# An antibody Fv against Cx9C motif-containing protein 4

The target was mitochondrial Cx9C motif-containing protein 4 from Torulaspora.

Target sequence: MSDPCKPEACAIQNCLISSDYKESKCQDLVDQLYRCCDKFYKEDGKENKSPCCPKPDLLALKMKQRGL

Starting Fv, numbered sequentially along each chain: VH: EVKLVESEGGLVQPGSSMKFSCTASGFTISNSRMAWVRQVPGKGLEWVANINKDGSKKDYLDSLKSRFIISRDNAKNILYLQMSSLKSEDTATYYCARFSPSTRNDYWGQGTTLTVSS VL: DIVMTQSQKFMSTSVGDRVSVTCKASQNIYIMLAWYQQKPGQSPKALIYSASDRFSGVPDRFTGSGSGTDFTLTINNVQSEDLAYFCQQNYKPVYTFGGGTKLEIK

Computed backbone of the complex, before any changes:
């Protein structure tokens, strides 16, 4: 059992490194992580944890701020 | 086989300048992000500067950016740190490092000591 | 700059114990955290990258966990040579280290 959304978190890491930390190039991947985390909490319940995801309340705030 | 060897350190007066070199063997630095990290004796680690593969992007600790310059010579496989207007608080062991935050391999030199004292 | 806080500078422990070293980031760094070990007179040695992945040759008694802002290095079966541990963020240059946690072995 892998950590949920770890591939999405790793993709952000790889994008930052390969772009020499040009964060604007990696924002779609941040959105993909948040979408993955939202799906995880909706399917497995907010009592579940993933080390790659913000807690449910913070996730909701971040997604609202980004129009997701 | 991988080695990073810093040039000899020394004792200098405040206000002096000094340049460290770091010679790499067993790999080519041209494919790597490189860094200088320092440590005051008995204290924690402080990231001084880093430089990307071709030297087009350099990042410095804010308090040092007016006095320290990181550079690289990929043809000679050498990393440099030019330090000017040295202060007593710059006294530390300086490490050359090849750093790859997403890979399984970091390399560190043995360190070289700079002492800035009257 | 991203500030990395290790709130415990010193921890007393004994050989064989299980110890948890904590690290807090001043902002979200996702999983972009490494743990380093330093023994007296030696250069730092990388233990953990990407919050939870061990570097090659690192024993499995070292485990990393956490993401976002709160991270933990768990050390099982503490050895007599286990001394100082530093967290380090690599989410934004310049990378920054925590102040370190020194184990005092009794």
């Amino acid at each position: 059992m892998s950590d949920p959304c770890k591939p999405e978190a790793c993709a952000i890491q790889n994008c930052l490194i390969s772009s020499d930390y040009k964060e604007s190039k990696c924002q779609d991947l941040v959105d993909q992580l948040y979408r993955c985390c939202d799906k995880f909490y909706k399917e497995d319940g907010k009592e579940n944890k993933s080390p790659c995801c913000p807690k449910p309340d913070l996730l909701a705030l971040k997604m609202k701020q980004r129009g997701l | 086989e991988v080695k990073l060897v810093e040039s000899e350190g020394g004792l200098v007066q405040p206000g002096s300048s000094m340049k460290f070199s770091c010679t790499a063997s067993g790999f080519t630095i041209s494919n790597s992000r490189m860094a200088w990290v320092r440590q005051v004796p008995g204290k924690g680690l402080e990231w001084v500067a880093n430089i990307n593969k071709d030297g087009s992007k350099k990042d410095y600790l804010d308090s040092l950016k007016s006095r320290f310059i990181i550079s690289r010579d990929n043809a000679k496989n050498i990393l440099y740190l030019q330090m000017s207007s040295l202060k007593s608080e710059d006294t530390a062991t300086y490490y050359c490092a090849r750093f790859s935050p997403s890979t399984r391999n970091d390399y560190w030199g043995q360190g070289t000591t700079l002492t800035v004292s009257s | 700059d991203i500030v990395m806080t290790q709130s415990q500078k010193f921890m007393s422990t004994s050989v064989g114990d299980r110890v948890s070293v904590t690290c807090k980031a001043s902002q979200n760094i996702y999983i972009m955290l490494a743990w380093y070990q330093q023994k007296p007179g030696q250069s730092p040695k990388a233990l953990i990258y990407s919050a939870s992945d061990r570097f090659s040759g690192v024993p499995d008694r070292f485990t990393g966990s956490g993401s976002g802002t709160d991270f933990t290095l768990t050390i099982n079966n503490v050895q007599s040579e286990d001394l100082a541990y530093f967290c380090q963020q690599n989410y934004k240059p310049v990378y920054t280290f925590g102040g370190g946690t020194k184990l005092e072995i009794k």

Every structure and binding outcome described here was predicted by computation, and none was measured.

## Heavy-chain loops facing target Q13 to Y21

Trial 1 made the edit H:S102->F in CDR-H3 (H: and L: mark the binder's heavy and light chains), and predicted binding was essentially unchanged. The serine had rested against target Q13, whereas the phenylalanine lay against neighboring N14. The ring apparently traded one contact for another of similar value, and the starting Fv remained the best design so far.

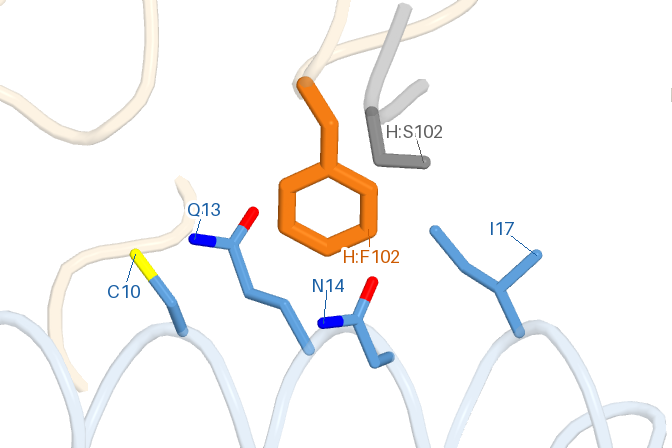
H:S102->F near target C10, Q13, N14 and I17, with the old side chain in gray, the new one in orange and target residues in blue. These views use one predicted model apiece and draw its polar contacts as dashes; only those that persist from model to model count as bonds in the text.

Trial 2 made H:R33->E in CDR-H1, and predicted binding was much weaker. The arginine had formed a salt bridge with target D20 and leaned against Y21. With glutamate, the Fv could not be placed reliably on the target. A likely reason was that the edit replaced an attraction to the aspartate with a repulsion.

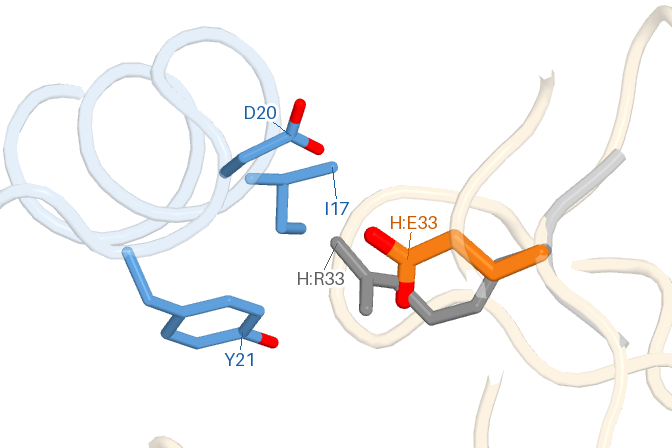
H:R33->E, laid onto the earlier design's pose, with target I17, D20 and Y21.

Trial 3 tried H:R33->Y, which gave much weaker predicted binding. No dependable arrangement of the complex emerged. Tyrosine could in principle stack with target Y21, but it had no positive charge to offer D20, suggesting that bulk could not replace the salt bridge.

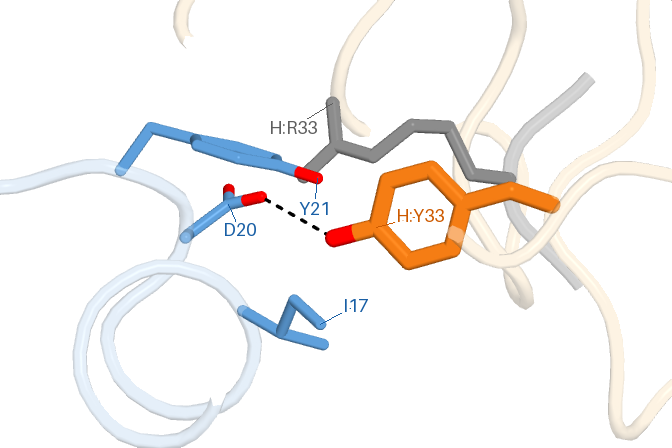
H:R33->Y beside target I17, D20 and Y21.

Trial 4 combined H:F99->L with H:S102->K, and binding was predicted to be much weaker. H:F99 had made no stable contact with the target, while H:S102 had touched target Q13. The variant's placement was uncertain. The phenylalanine may have supported the shape of CDR-H3, or the lysine may have fitted poorly, but the two effects could not be separated.

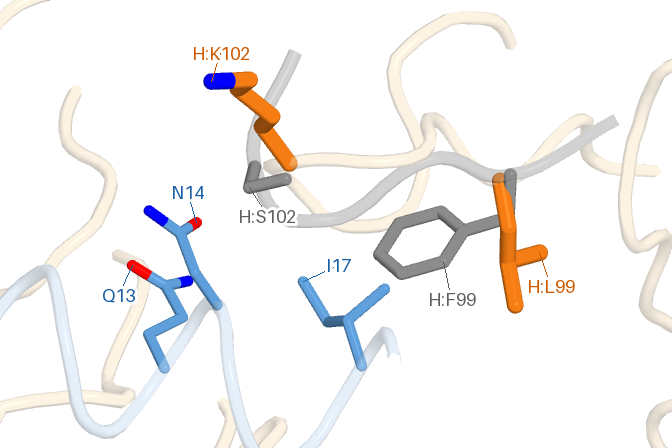
H:F99->L and H:S102->K with target Q13, N14 and I17.

In trial 5, H:R33->K made predicted binding much weaker. Although lysine kept the positive charge, the complex had no well-defined geometry. Charge alone therefore seemed insufficient. Arginine's longer reach and flat guanidinium group probably let it pair with target D20 while also lying against Y21.

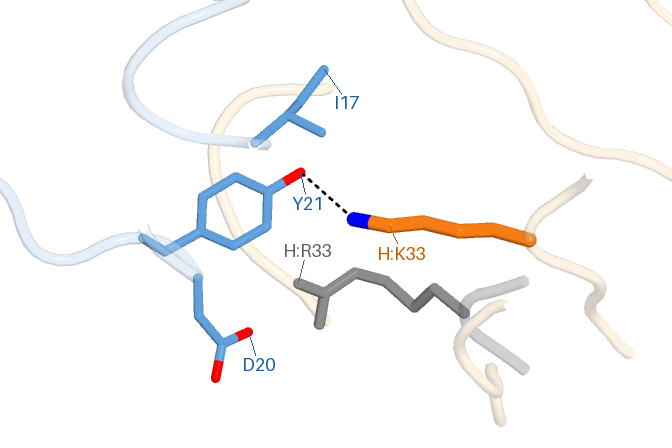
H:R33->K beside target I17, D20 and Y21.

## The surfaces around target C52 and Y21

Trial 6 paired L:I31->Q with L:Y95->W, and predicted binding was weaker. L:I31, in CDR-L1, had sat against target A9, C10 and C52. L:Y95, in CDR-L3, had both touched and hydrogen-bonded to target Y21. The new contacts could not be assigned reliably. Glutamine may have been too polar for the alanine and cysteine patch, and tryptophan was larger than tyrosine and lacked its hydroxyl, so either edit could have been responsible.

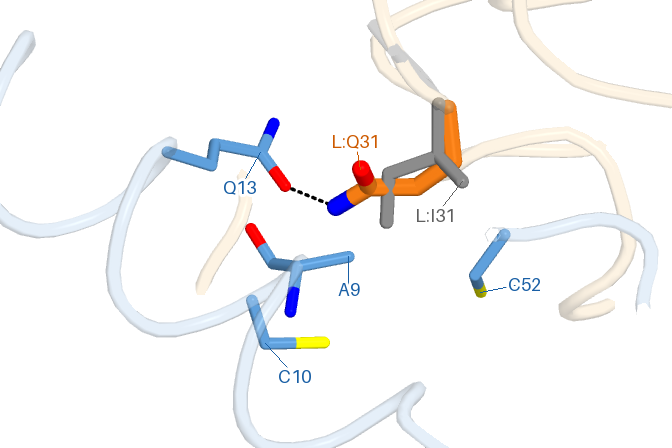
L:I31->Q with target A9, C10, Q13 and C52.

Trial 7 made H:R33->S, with much weaker predicted binding as the result. Serine was presumably too short to replace the arginine's contacts with target D20 and Y21, and the Fv found no clear position. Acidic, aromatic, basic and small polar replacements had now all fared badly, which pointed to a preference for arginine itself.

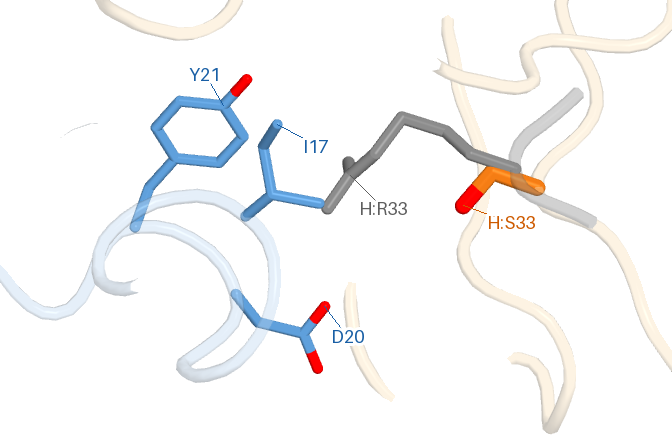
H:R33->S, laid onto the earlier design's pose, with target I17, D20 and Y21.

Trial 8 introduced H:K57->W in CDR-H2, and binding was predicted to be weaker. The lysine had lain against target D20 and hydrogen-bonded to its backbone, while the tryptophan variant gave no trustworthy model of the interface. A flexible, positive side chain probably suited this acidic loop better than a rigid, neutral ring.

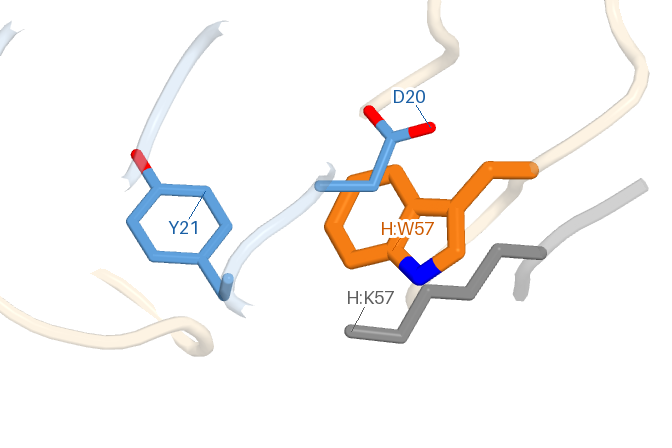
H:K57->W beside target D20 and Y21.

Trial 9 combined H:P101->L and L:I31->M, and predicted binding became weaker. The proline had touched target I17, and the isoleucine had covered target A9, C10 and C52. Both replacements were hydrophobic, yet the variant's orientation was unresolved. Side-chain shape or loop stiffness may thus have mattered, although neither edit was tested alone.

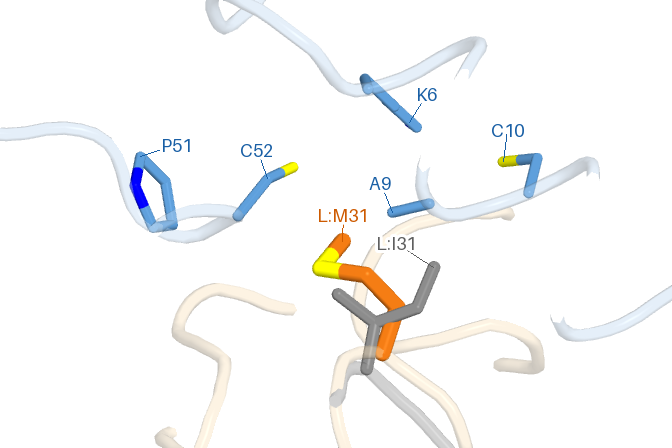
L:I31->M with target K6, A9, C10, P51 and C52.

Trial 10 made L:I31->L together with L:D53->F, giving much weaker predicted binding. L:D53, in CDR-L2, had formed a salt bridge with target K6, which phenylalanine could not do. Leucine also shifted the branch point of the side chain that had faced target C52. The lost charge pair was a plausible cause, but with paired edits and no reliable structure it remained a conjecture.

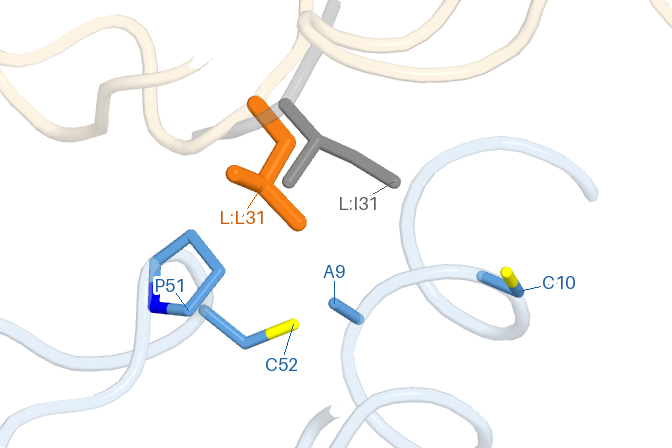
L:I31->L with target A9, C10, P51 and C52.

In trial 11, H:P101->K led to much weaker predicted binding. The compact proline ring had met the nonpolar side chain of target I17, and the lysine variant could not be positioned with confidence. The edit probably put a charge beside a hydrophobic surface, and it may also have loosened CDR-H3. The starting Fv was still the best design so far.

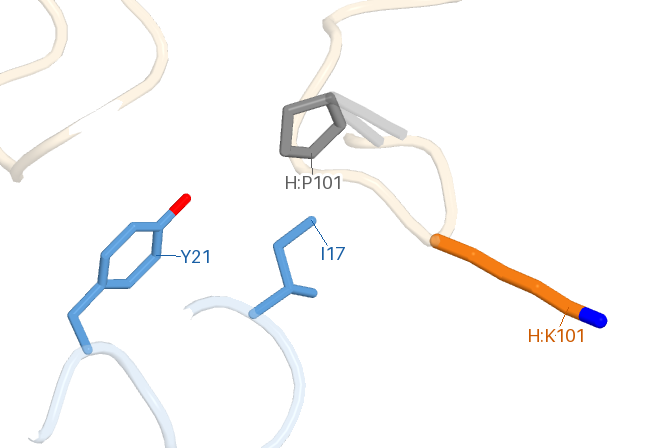
H:P101->K, laid onto the earlier design's pose, with target I17 and Y21.

## CDR-L1 and the CDR3 loops along the target helices

Trial 12 paired L:Y30->F with L:P93->R, and predicted binding was stronger. L:Y30 had touched target L33, whereas the phenylalanine reached target V30, L33 and Y34. L:R93 kept the proline's contact with target Y21 and added a salt bridge to D20. Elsewhere, L:M32 gained contact with target I12, and H:N52 no longer lay against target D20.

Removing the hydroxyl may have let the ring settle onto a hydrophobic helix face, while the arginine complemented the acidic loop. Neither edit could be credited alone, and both were carried forward in the best design so far.

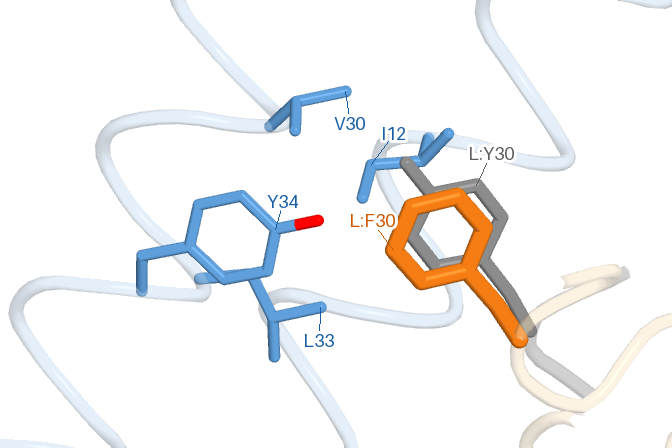
L:Y30->F with target I12, V30, L33 and Y34.

Trial 13 made H:P101->L and H:N105->M, and predicted binding was weaker than for the best design so far. Leucine lost the proline's contact with target I17, and neither residue at H:105 engaged the target steadily. H:T103 now touched target I17 and H:K57 lay against target D20, but H:D59 also came close to that aspartate, bringing like charges together. These shifts suggested a rearranged heavy-chain interface, perhaps from losing the proline's rigidity. Both edits were dropped.

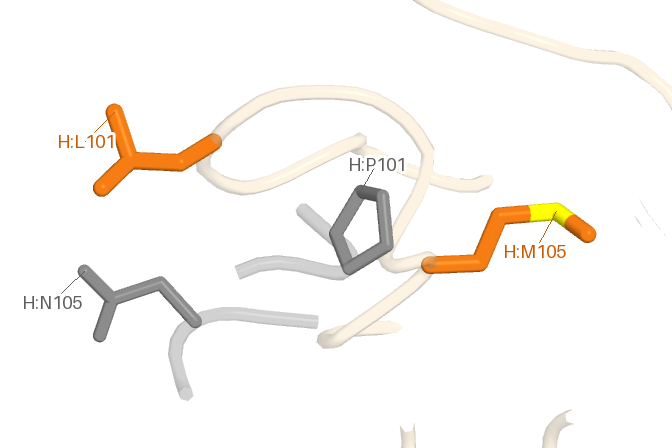
H:P101->L and H:N105->M, with the old binder laid onto the new pose and no target residue close enough to be drawn.

Trial 14 introduced L:N28->V in CDR-L1, and binding was predicted to be stronger. The asparagine had only grazed target Y34, while the valine rested against target L58. Framework residue L:D70 gained a salt bridge to target K55, although L:M32 lost its contact with target I12 and L:S67 its hydrogen bond to the backbone of target P51. A small nonpolar side chain probably suited the leucine better than an amide did, and the new charge pair may have helped. The edit joined the best design so far.

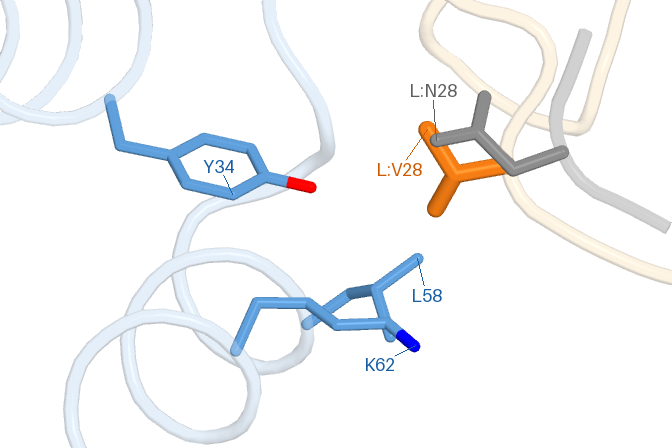
L:N28->V with target Y34, L58 and K62.

## CDR-L3 beside target L16

In trial 15, L:Y91->A gave stronger predicted binding. The tyrosine had pressed against target L16, whereas alanine only brushed L16 and Y21. L:M32 gained contact with target I17, and L:F30 lost contact with target Y34. These changes did not clearly explain the gain, though removing a bulky ring may have let the neighboring loops sit more comfortably. The alanine was kept in the best design so far.

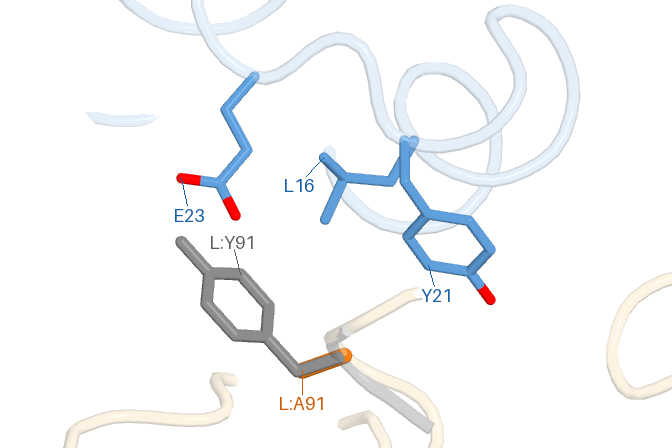
L:Y91->A with target L16, Y21 and E23.

Trial 16 combined L:N90->I with L:A91->W, and predicted binding was much weaker. The backbone of L:N90 had hydrogen-bonded to target Y21, but isoleucine made only a glancing contact there. The tryptophan lay against target I12 and L16. Meanwhile, L:F30 left target I12 and V30 for Y34, L:M32 lost target I17, and L:R93 gained a hydrogen bond to the backbone of target D20.

The large ring may have displaced CDR-L1, consistent with alanine outperforming tyrosine at L:91. The lost hydrogen bond could also have contributed, and neither edit was retained.

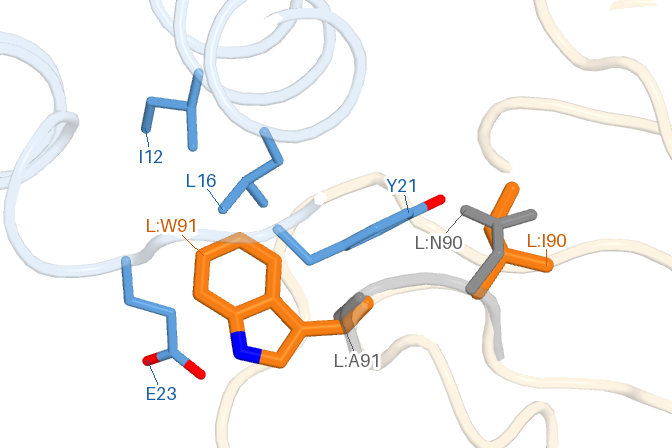
L:N90->I and L:A91->W with target I12, L16, Y21 and E23.

## The interface edges at target D20 and L58

Trial 17 made H:R33->S together with H:N52->M, and binding was predicted to be weaker. Serine lost the salt bridge to target D20 and had no stable contact in its place. Methionine lay against D20, which the asparagine had scarcely reached, and L:S67 lost contact with target K55. A nonpolar contact apparently could not make up for the charge pair, and the edits were dropped. Unlike in trial 7, the complex kept a defined arrangement, possibly owing to the improved light chain or to the methionine.

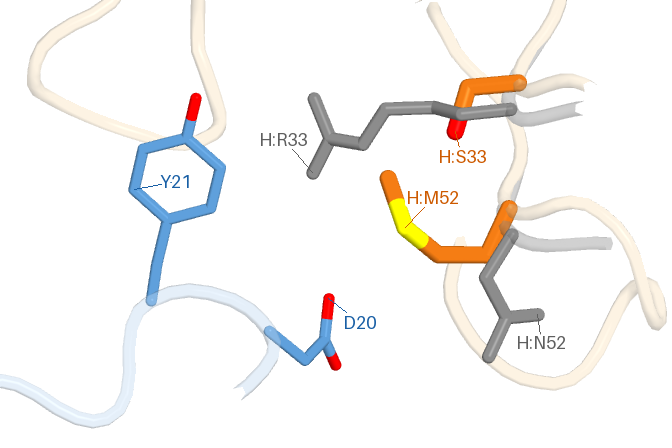
H:R33->S and H:N52->M with target D20 and Y21.

Trial 18 tried L:V28->T, and predicted binding became weaker. In the best design so far, the valine lightly touched target Y34, L58 and K62, but threonine kept only the faint contact with Y34. The salt bridge from H:R33 to target D20 and the contact of L:S67 with target K55 also disappeared. Because threonine resembles valine in shape but carries a hydroxyl, the result suggested a preference for a nonpolar residue here. The local contacts did not explain the loss on the heavy chain.

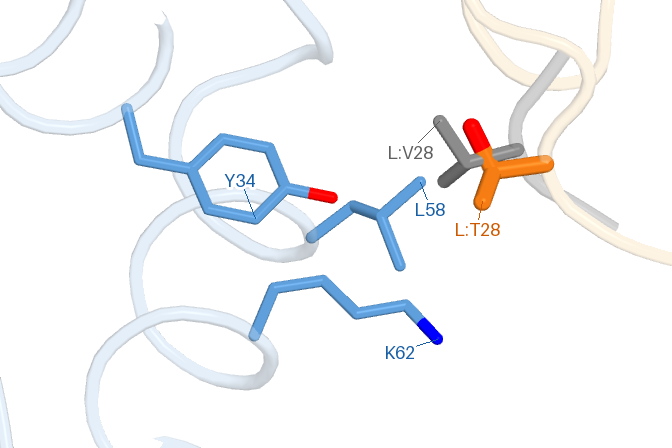
L:V28->T with target Y34, L58 and K62.

## The whole interface

The best design overall came from trial 15 and carried L:N28->V, L:Y30->F, L:Y91->A and L:P93->R, with the heavy chain unchanged. Its predicted binding was much stronger than that of the starting Fv, and its interface was modelled with confidence.

Final sequence: VH: EVKLVESEGGLVQPGSSMKFSCTASGFTISNSRMAWVRQVPGKGLEWVANINKDGSKKDYLDSLKSRFIISRDNAKNILYLQMSSLKSEDTATYYCARFSPSTRNDYWGQGTTLTVSS VL: DIVMTQSQKFMSTSVGDRVSVTCKASQVIFIMLAWYQQKPGQSPKALIYSASDRFSGVPDRFTGSGSGTDFTLTINNVQSEDLAYFCQQNAKRVYTFGGGTKLEIK

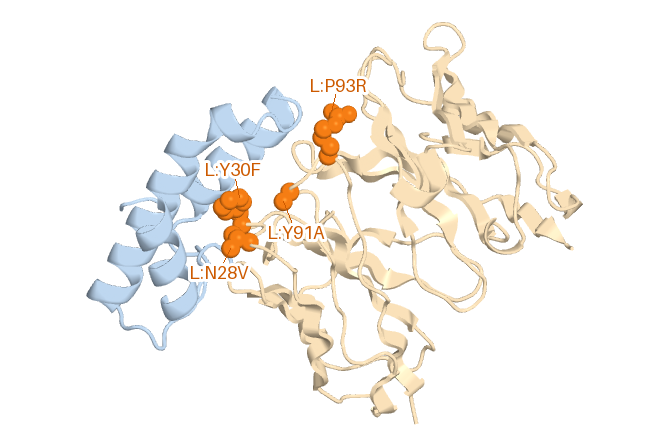
The final complex, with the target in pale blue, the binder in pale orange and the side chains that differ from the start as orange spheres.

The predictions favored positive side chains around target D20, above all arginine at H:33, supported by lysine at H:57. Both formed salt bridges to it in the final model. L:R93 by then lay against target Y21 without its earlier salt bridge, while L:Y95 and the backbone of L:N90 hydrogen-bonded to that tyrosine. Further charge pairs joined L:K92 to target E23, L:D53 to target K6 and L:D70 to target K55, and L:S50 hydrogen-bonded to target Q13, though none of these was tested alone.

Along the target helices, the predictions favored well-fitted nonpolar side chains. Phenylalanine at L:30 met target I12, V30 and L33, isoleucine at L:31 met A9, C10 and nearby C52, methionine at L:32 met Q13, L16 and I17, and proline at H:101 met I17. Valine suited L:28, and alanine suited L:91. The changes to avoid, by these predictions, were replacing H:R33 or H:P101, putting tryptophan at H:57, making L:28 polar and adding aromatic bulk at L:91. Changes at L:I31, L:D53, L:N90 and L:Y95 were also disfavored, though only on the evidence of paired edits.